# Fitting a minibinder to a nonpolar patch among charges

The site on this nucleotidyltransferase domain-containing protein from Bacteroidota posed a mixed chemical problem. A binder had to cover exposed valine, proline, isoleucine and phenylalanine side chains while accommodating the acidic and basic residues around them. All structures and mutation effects described here came from computational predictions, with nothing measured.

Target sequence: MNIVETVKKEINKISANNDVILFGSRARGDHKRESDWDFLILLGKDAISKKEKKEIRERLYEIELATDQVISSIIHTKSEWEKRAVTPIYQIIKEQGFRA

Starting minibinder, 87 residues: MIYLKEKLTEDEIKKVLKEAIKSSYKLMGIEAKNVDEQVELIINVLKEDPDLEIELYYNDGILVYYFKFDKDKDLFILEKVLRFRNR

Predicted structure:
Amino acid sequence: MNIVETVKKEINKISANNDVILFGSRARGDHKRESDWDFLILLGKDAISKKEKKEIRERLYEIELATDQVISSIIHTKSEWEKRAVTPIYQIIKEQGFRA
Amino acid sequence: MIYLKEKLTEDEIKKVLKEAIKSSYKLMGIEAKNVDEQVELIINVLKEDPDLEIELYYNDGILVYYFKFDKDKDLFILEKVLRFRNR
């Protein structure tokens, strides 16, 4: 199972206008066998409801069960993500992230 | 799940921000640079937008520190949250 493609497909079902970006050790290629899969999930809408975040997390959990892998996620709207440009994580993902 | 919530002065939050920024760079395998300048930039952004909450990642991403400015009290709010699973 390709986890990156599977995550992108599941997010597409929730919101067609999205970015799914792999980051961390799996994106750099220096991961270990037990390393998390770190994703930035950006939705192209004004706000993300509590119900939507829960649905995203539940779909990611089902992927974890199917693959015996650990998935960590950061979930924002595209506009809210831009407000975090001053942070290290924003700049690191911009440099190292892999868009699905 | 909220782990800890604190109200801090600007001087107190600078110390926390400095360590959280260093931890974020270490997590991503990048050498920290201009940390003091980045601390000041984050403080200014939070002061300019009291509705904004900025997260920084600590301890290999296990802890998430959320930072917000309370303009009415002229204090910063720090929340420390365990970031585990998609459950």

Each step mutated the working design, meaning the best binder so far, and was judged against it.

## The helices and strand around the target's valine and proline

Step 1 combined Leu27Ile and Ile42Glu, and the predicted effect was strongly negative. Binder Leu27, in helix 1, had only grazed target Arg28, while Ile42, in helix 2, had rested on target Val86. The variant could not be placed reliably and was dropped. A carboxylate facing valine was a plausible cause, although neither mutation was tested alone.

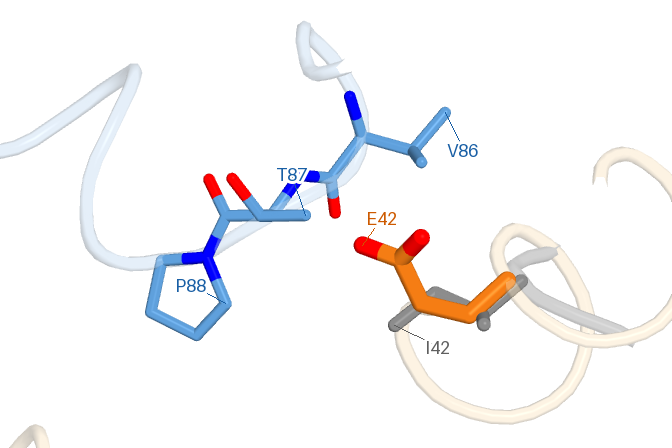
Ile42Glu overlaid on the earlier pose, with the old side chain gray, the new one orange, and target Val86, Thr87 and Pro88 blue. In every panel, a dashed line is a polar contact in that particular model; a bond that most other predictions lack is treated as absent in the text.

Step 2, Glu55Trp, was disfavored by the calculation. In strand 2, binder Glu55 had formed a hydrogen bond with target His76 and a salt bridge with target Arg84. No dependable pose emerged for tryptophan, which could not have supplied that charge pairing. Glutamate stayed.

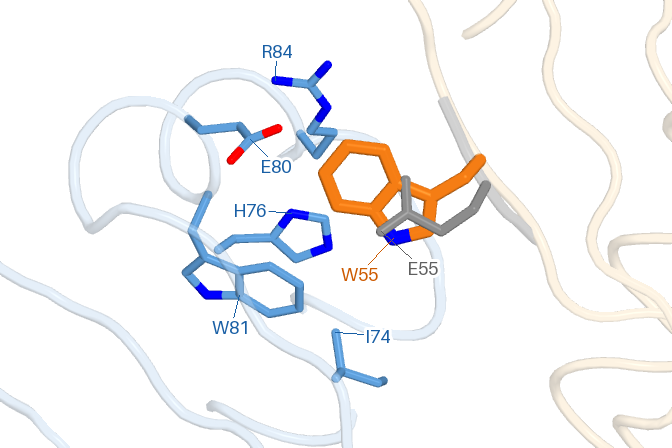
Glu55Trp beside target His76, Trp81 and Arg84.

Step 3, Gly61Leu, was predicted to stabilize the complex. This loop glycine had lacked a steady partner, whereas leucine reached target Phe23, Asp38, Ser72 and Ile74. The added side chain probably helped by burying nonpolar surface that glycine left open. Leu61 entered the working design.

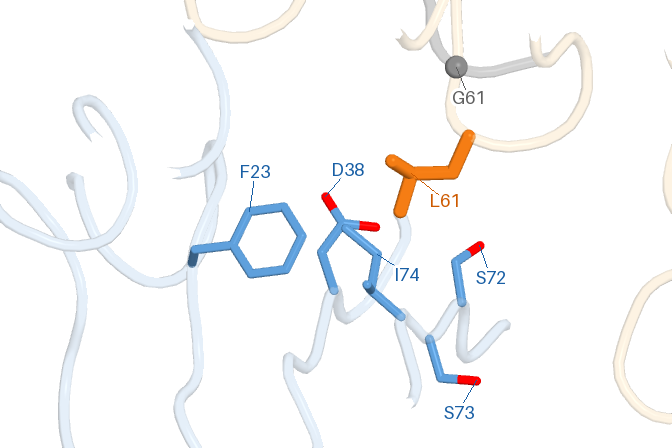
Gly61Leu among target Phe23, Asp38, Ser72 and Ile74.

In step 4, Ile42Leu and Glu53Asp had a negative predicted effect and were discarded. Binder residue 42 still touched target Val86, and loop residue 53 kept its backbone hydrogen bond to target Arg84. The contacts did not explain the decline.

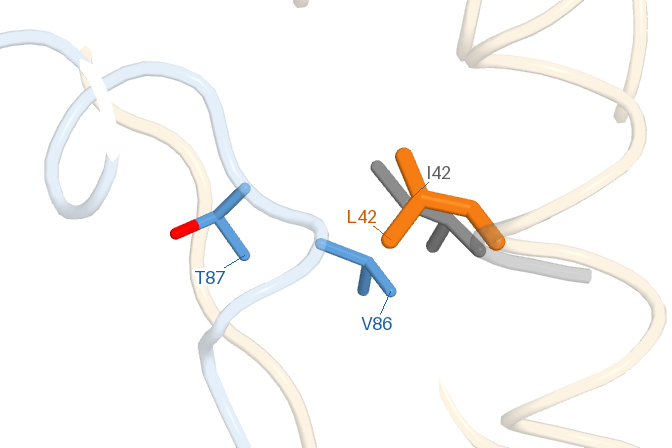
Ile42Leu beside target Val86 and Thr87.

Step 5 paired Val45Lys with Leu56Ala, which the calculation strongly disfavored. In helix 2, lysine still met target Val86, but in strand 2, alanine lost leucine's contact with target Thr87. The binder shifted: its Ser24 left target Pro88, and its Gln38 and Ile42 lost their hold on target Val86. Either the new charge or the shortened side chain might have unseated it, and neither was kept.

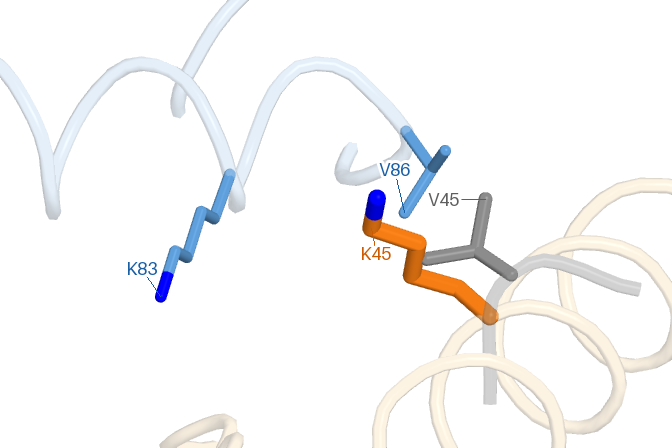
Val45Lys near target Lys83 and Val86.

## The binder's tail and the target's aspartates

Step 6, Ser24Val with Arg85Tyr, was predicted to destabilize the complex and was set aside. Valine in helix 1 kept the contact with target Pro88 and added Ile89. In the tail, however, tyrosine gave up arginine's salt bridge to target Asp36, hydrogen bond to Ser72 and packing against Val70. Neighboring binder Asn86 also lost contacts, so the damage in the tail may have outweighed any gain in the helix.

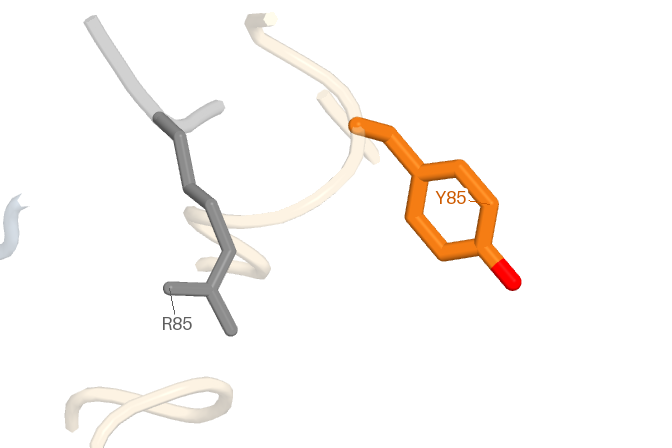
Arg85Tyr, with the old binder overlaid on the new pose and no target residue close enough to draw.

For step 7, Leu61Glu with Arg85Tyr, the predicted effect was negative. The tail lost the same contacts, and binder residue 61 exchanged its packing for a position near target Asp36 and Asp38, where like charges probably repelled. The working design retained leucine and arginine.

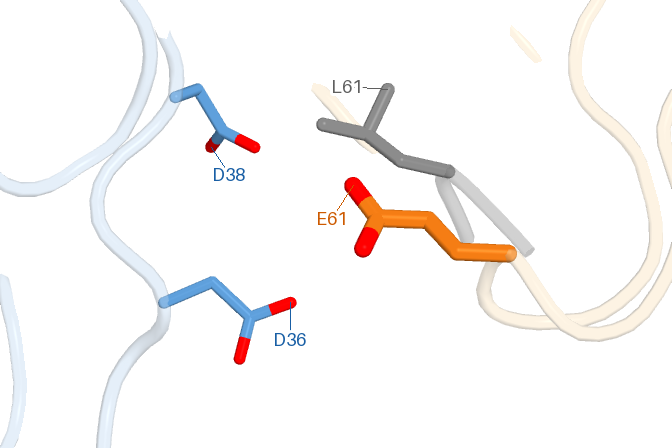
Leu61Glu near target Asp36 and Asp38, with the old binder overlaid on the new pose.

## Strand 2 and the end of helix 1

Step 8 introduced Ile54Asp and Leu56Gln and was strongly disfavored. Binder Ile54 had lightly touched target Lys83, Val86 and Thr87, and binder Leu56 had leaned on that threonine. With both made polar, no reliable pose was found, suggesting that the strand needed nonpolar side chains for docking or for its own fold. Both mutations were dropped.

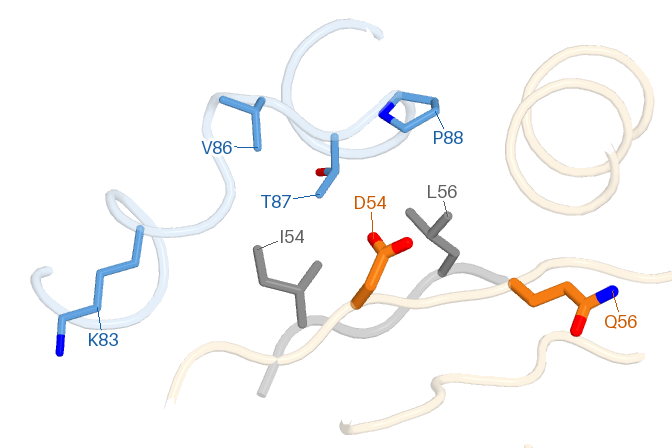
Ile54Asp and Leu56Gln overlaid on the earlier pose, near target Lys83, Val86, Thr87 and Pro88.

Step 9 introduced Met28Phe and Ile54Leu, with a positive predicted effect. In helix 1, phenylalanine preserved methionine's contacts with target Phe23, Ile89 and Ile92 and its backbone hydrogen bond to target Arg28, while adding target Gly24. Binder Leu54 settled against target Arg84, and binder Leu56 moved from target Thr87 to Pro88. A closer fit at either site could have explained the gain, and both mutations were carried forward.

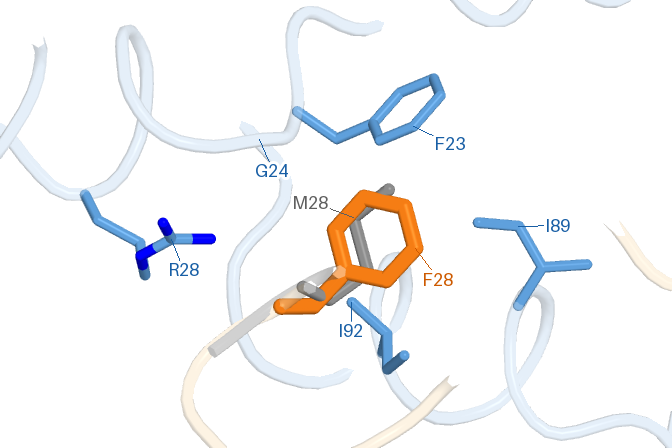
Met28Phe among target Phe23, Gly24, Ile89 and Ile92.

Step 10, Phe28Tyr with Leu52Phe, was predicted to destabilize the complex greatly. Tyrosine lost target Gly24 but gained a backbone hydrogen bond with target Gln96. Binder loop residue 52, previously seated on target Lys83, now only brushed the surface. Despite new contacts elsewhere, binder Leu54 and Leu61 both lost packing, perhaps because the larger residues altered the fit. The pair was rejected.

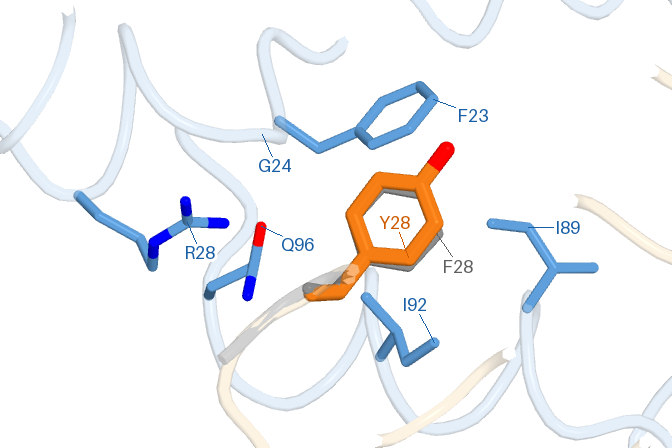
Phe28Tyr with target Phe23, Gly24, Ile92 and Gln96.

In step 11, Leu54Lys alone had a strongly negative predicted effect. Leucine had lain against target Arg84, and the lysine variant gave no trustworthy pose. Placing a positive charge beside target Lys83 and Arg84 was probably costly, and leucine remained.

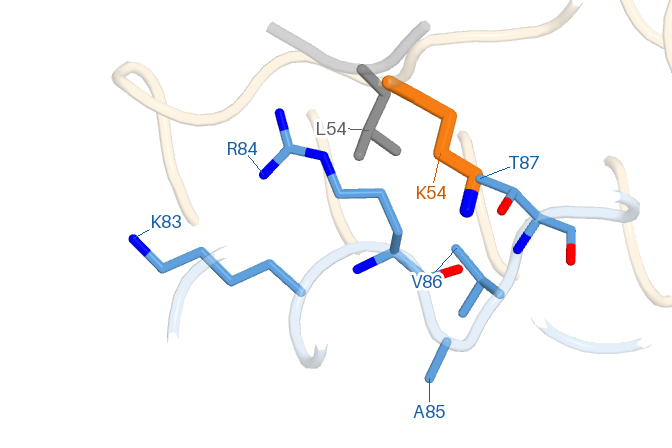
Leu54Lys overlaid on the earlier pose, beside target Lys83, Arg84 and Thr87.

Step 12 joined Phe28Tyr to Leu54Phe, and the calculation strongly disfavored it. Tyrosine lost the contact with target Gly24 and the hydrogen bond to target Arg28. Binder Phe54 reached target Val86 and Thr87 as well as Arg84, but binder Leu56, Tyr57 and Leu61 each lost packing. Neither mutation was kept. Tyrosine had now appeared in two poor variants, though never alone.

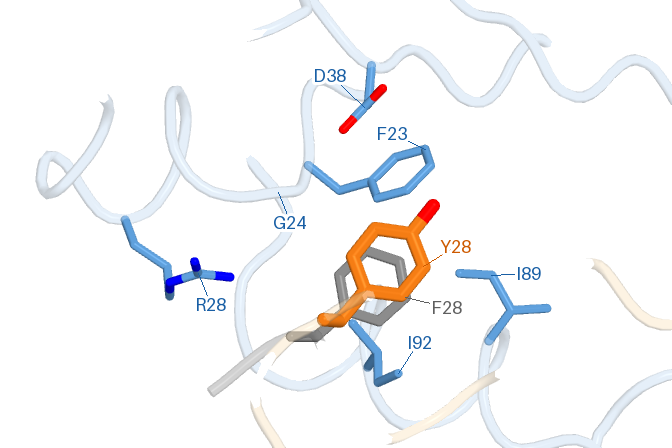
Phe28Tyr with target Phe23, Gly24, Arg28 and Ile89.

## The binder's loops and the charged rim

Step 13, Asn59Glu, was predicted to be about neutral and was not adopted. Neither loop side chain held a steady target contact, and nearby binder Leu61 merely traded target Ser72 for Asp38.

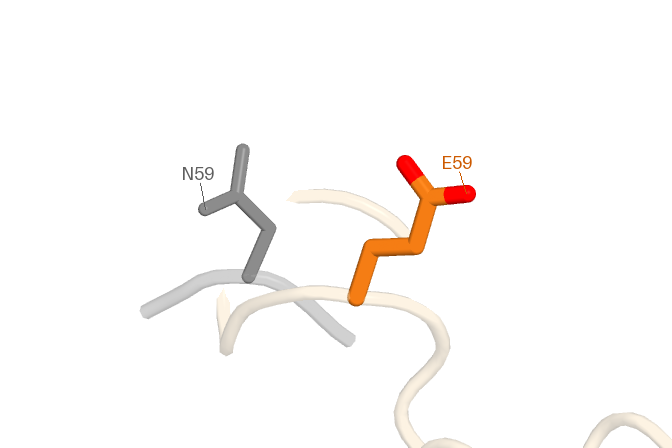
Asn59Glu, with the old binder overlaid on the new pose and no target residue within drawing range.

Step 14, Asp60Gly, left predicted stability essentially unchanged. It removed a negative charge near target Asp36, and glycine made no lasting contact. Any repulsion there was apparently minor, and aspartate stayed.

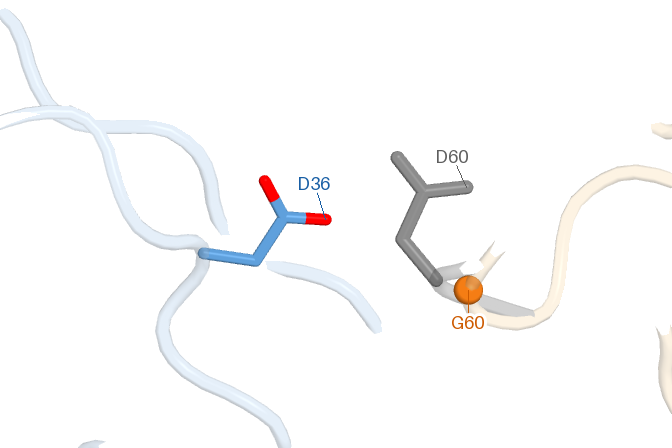
Asp60Gly near target Asp36.

Step 15, Gly29Lys with Ile30Met, was favored by the calculation. In the loop after helix 1, glycine had scarcely reached target Arg28. Lysine lay along that arginine, despite their like charges, and formed a salt bridge with target Asp30. Methionine kept isoleucine's contact with target Ile92 and exchanged Gln96 for Glu95. The new interactions plausibly outweighed packing lost at binder Leu61 and Asn86, and both mutations joined the working design.

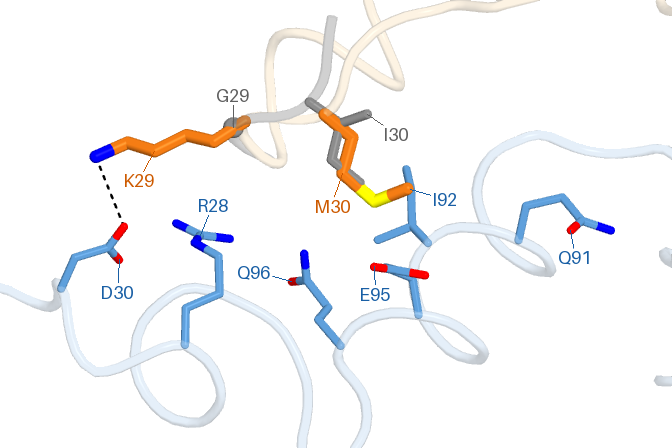
Gly29Lys and Ile30Met near target Arg28, Asp30, Ile92 and Glu95.

In step 16, Asp51Glu and Asp60Gly made little predicted difference and were left out. Neither loop position engaged the target steadily before or after, consistent with that indifference.

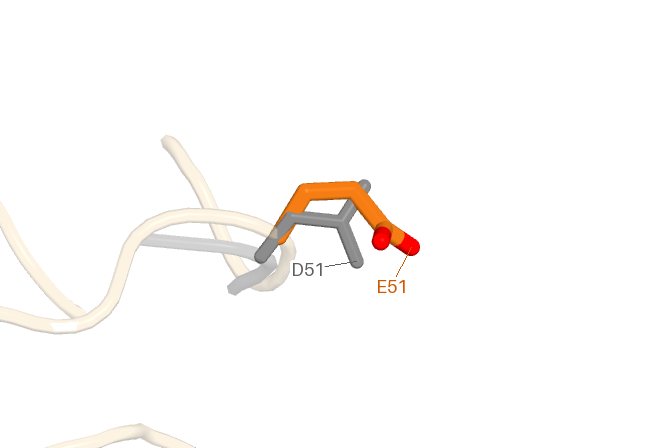
Asp51Glu, with no target residue near enough to show.

Step 17, Leu54Trp, was predicted to destabilize the complex severely. Leucine had contacted target Arg84 and Thr87, whereas tryptophan lay on target Val86 and Thr87. Other contacts appeared, but adjacent binder Glu55 lost its bonds to target His76 and Arg84. The large ring seemed to disturb its neighbor's polar interactions, and Leu54 was retained.

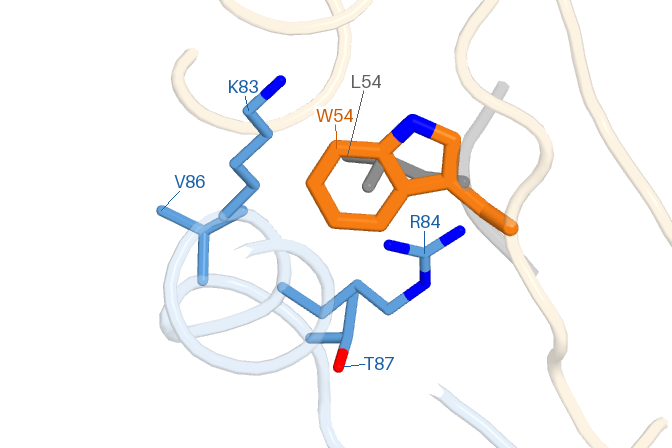
Leu54Trp among target Lys83, Arg84, Val86 and Thr87.

Step 18 combined Leu52Phe and Asn86Glu, with a negative predicted effect. Phenylalanine kept target Lys83 and added Arg84, while binder Leu54 lost that arginine. In the tail, glutamate gave up asparagine's faint contact with target Glu64, and binder Arg85 lost its salt bridge to target Asp36. Either disturbance could have been responsible, and the pair was discarded.

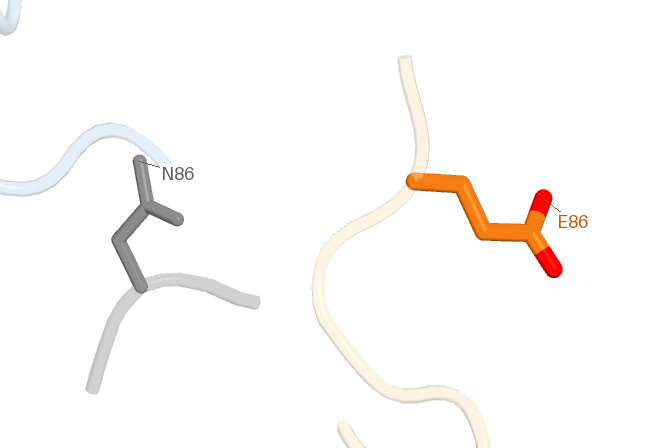
Asn86Glu, with the old binder overlaid on the new pose and no target residue close enough to appear.

Step 19 combined Leu27Ser and Asn59Glu, was predicted to stabilize the complex, and was kept. Binder residue 27 had no steady target contact in either form. Binder Glu59 now formed a salt bridge with target Arg28, although it also approached the like charge of target Asp38. Binder Leu61 gained target Ser73 and Ile74, while binder Glu55 lost target His76. Because Asn59Glu alone had been neutral earlier, any benefit from it may have depended on Ser27 or the intervening loop mutations.

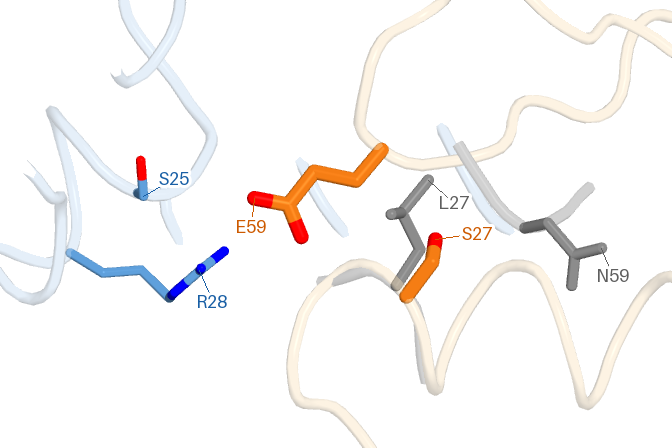
Asn59Glu and Leu27Ser near target Ser25 and Arg28, with the old binder overlaid on the new pose.

## The interface as a whole

Step 19 gave the best design, strongly favored over the start and modelled with a confident interface. It carried Leu27Ser, Met28Phe, Gly29Lys, Ile30Met, Ile54Leu, Asn59Glu and Gly61Leu.

Final sequence: MIYLKEKLTEDEIKKVLKEAIKSSYKSFKMEAKNVDEQVELIINVLKEDPDLELELYYEDLILVYYFKFDKDKDLFILEKVLRFRNR

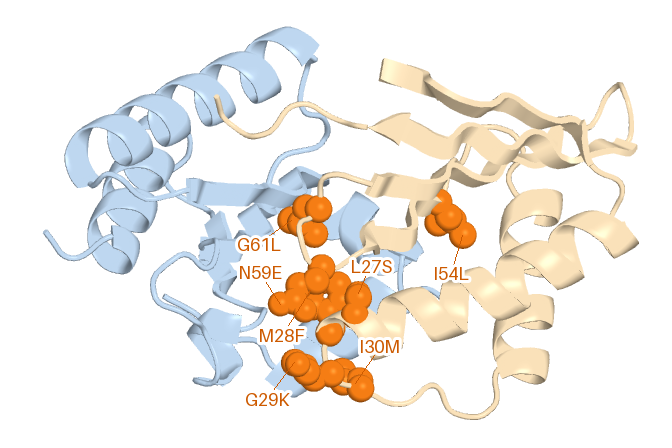
The final complex, with the target pale blue, the binder pale orange, and side chains that differ from the start as orange spheres.

The predictions favored a closely fitted nonpolar center. Binder Ile21, Tyr25 and Leu56 covered target Pro88, while binder Leu41, Ile42 and Val45 surrounded target Val86. Phenylalanine at binder position 28 suited target Phe23, Ile89 and Ile92, and leucine at 61 covered target Phe23 and Ile74. Binder position 54 did best with a medium aliphatic side chain, as lysine and tryptophan were each strongly disfavored alone.

Around that center, the favored design paired opposite charges: binder Glu55 with target Arg84, binder Glu59 with target Arg28, and binder Arg85 with target Asp36. The predictions argued against aromatic replacements at binder positions 55 and 85, new charges at 42, 45 or 61, a small or polar residue at 56, tyrosine at 28 and phenylalanine at 52, although all of these warnings except the one at 55 rested on paired mutations.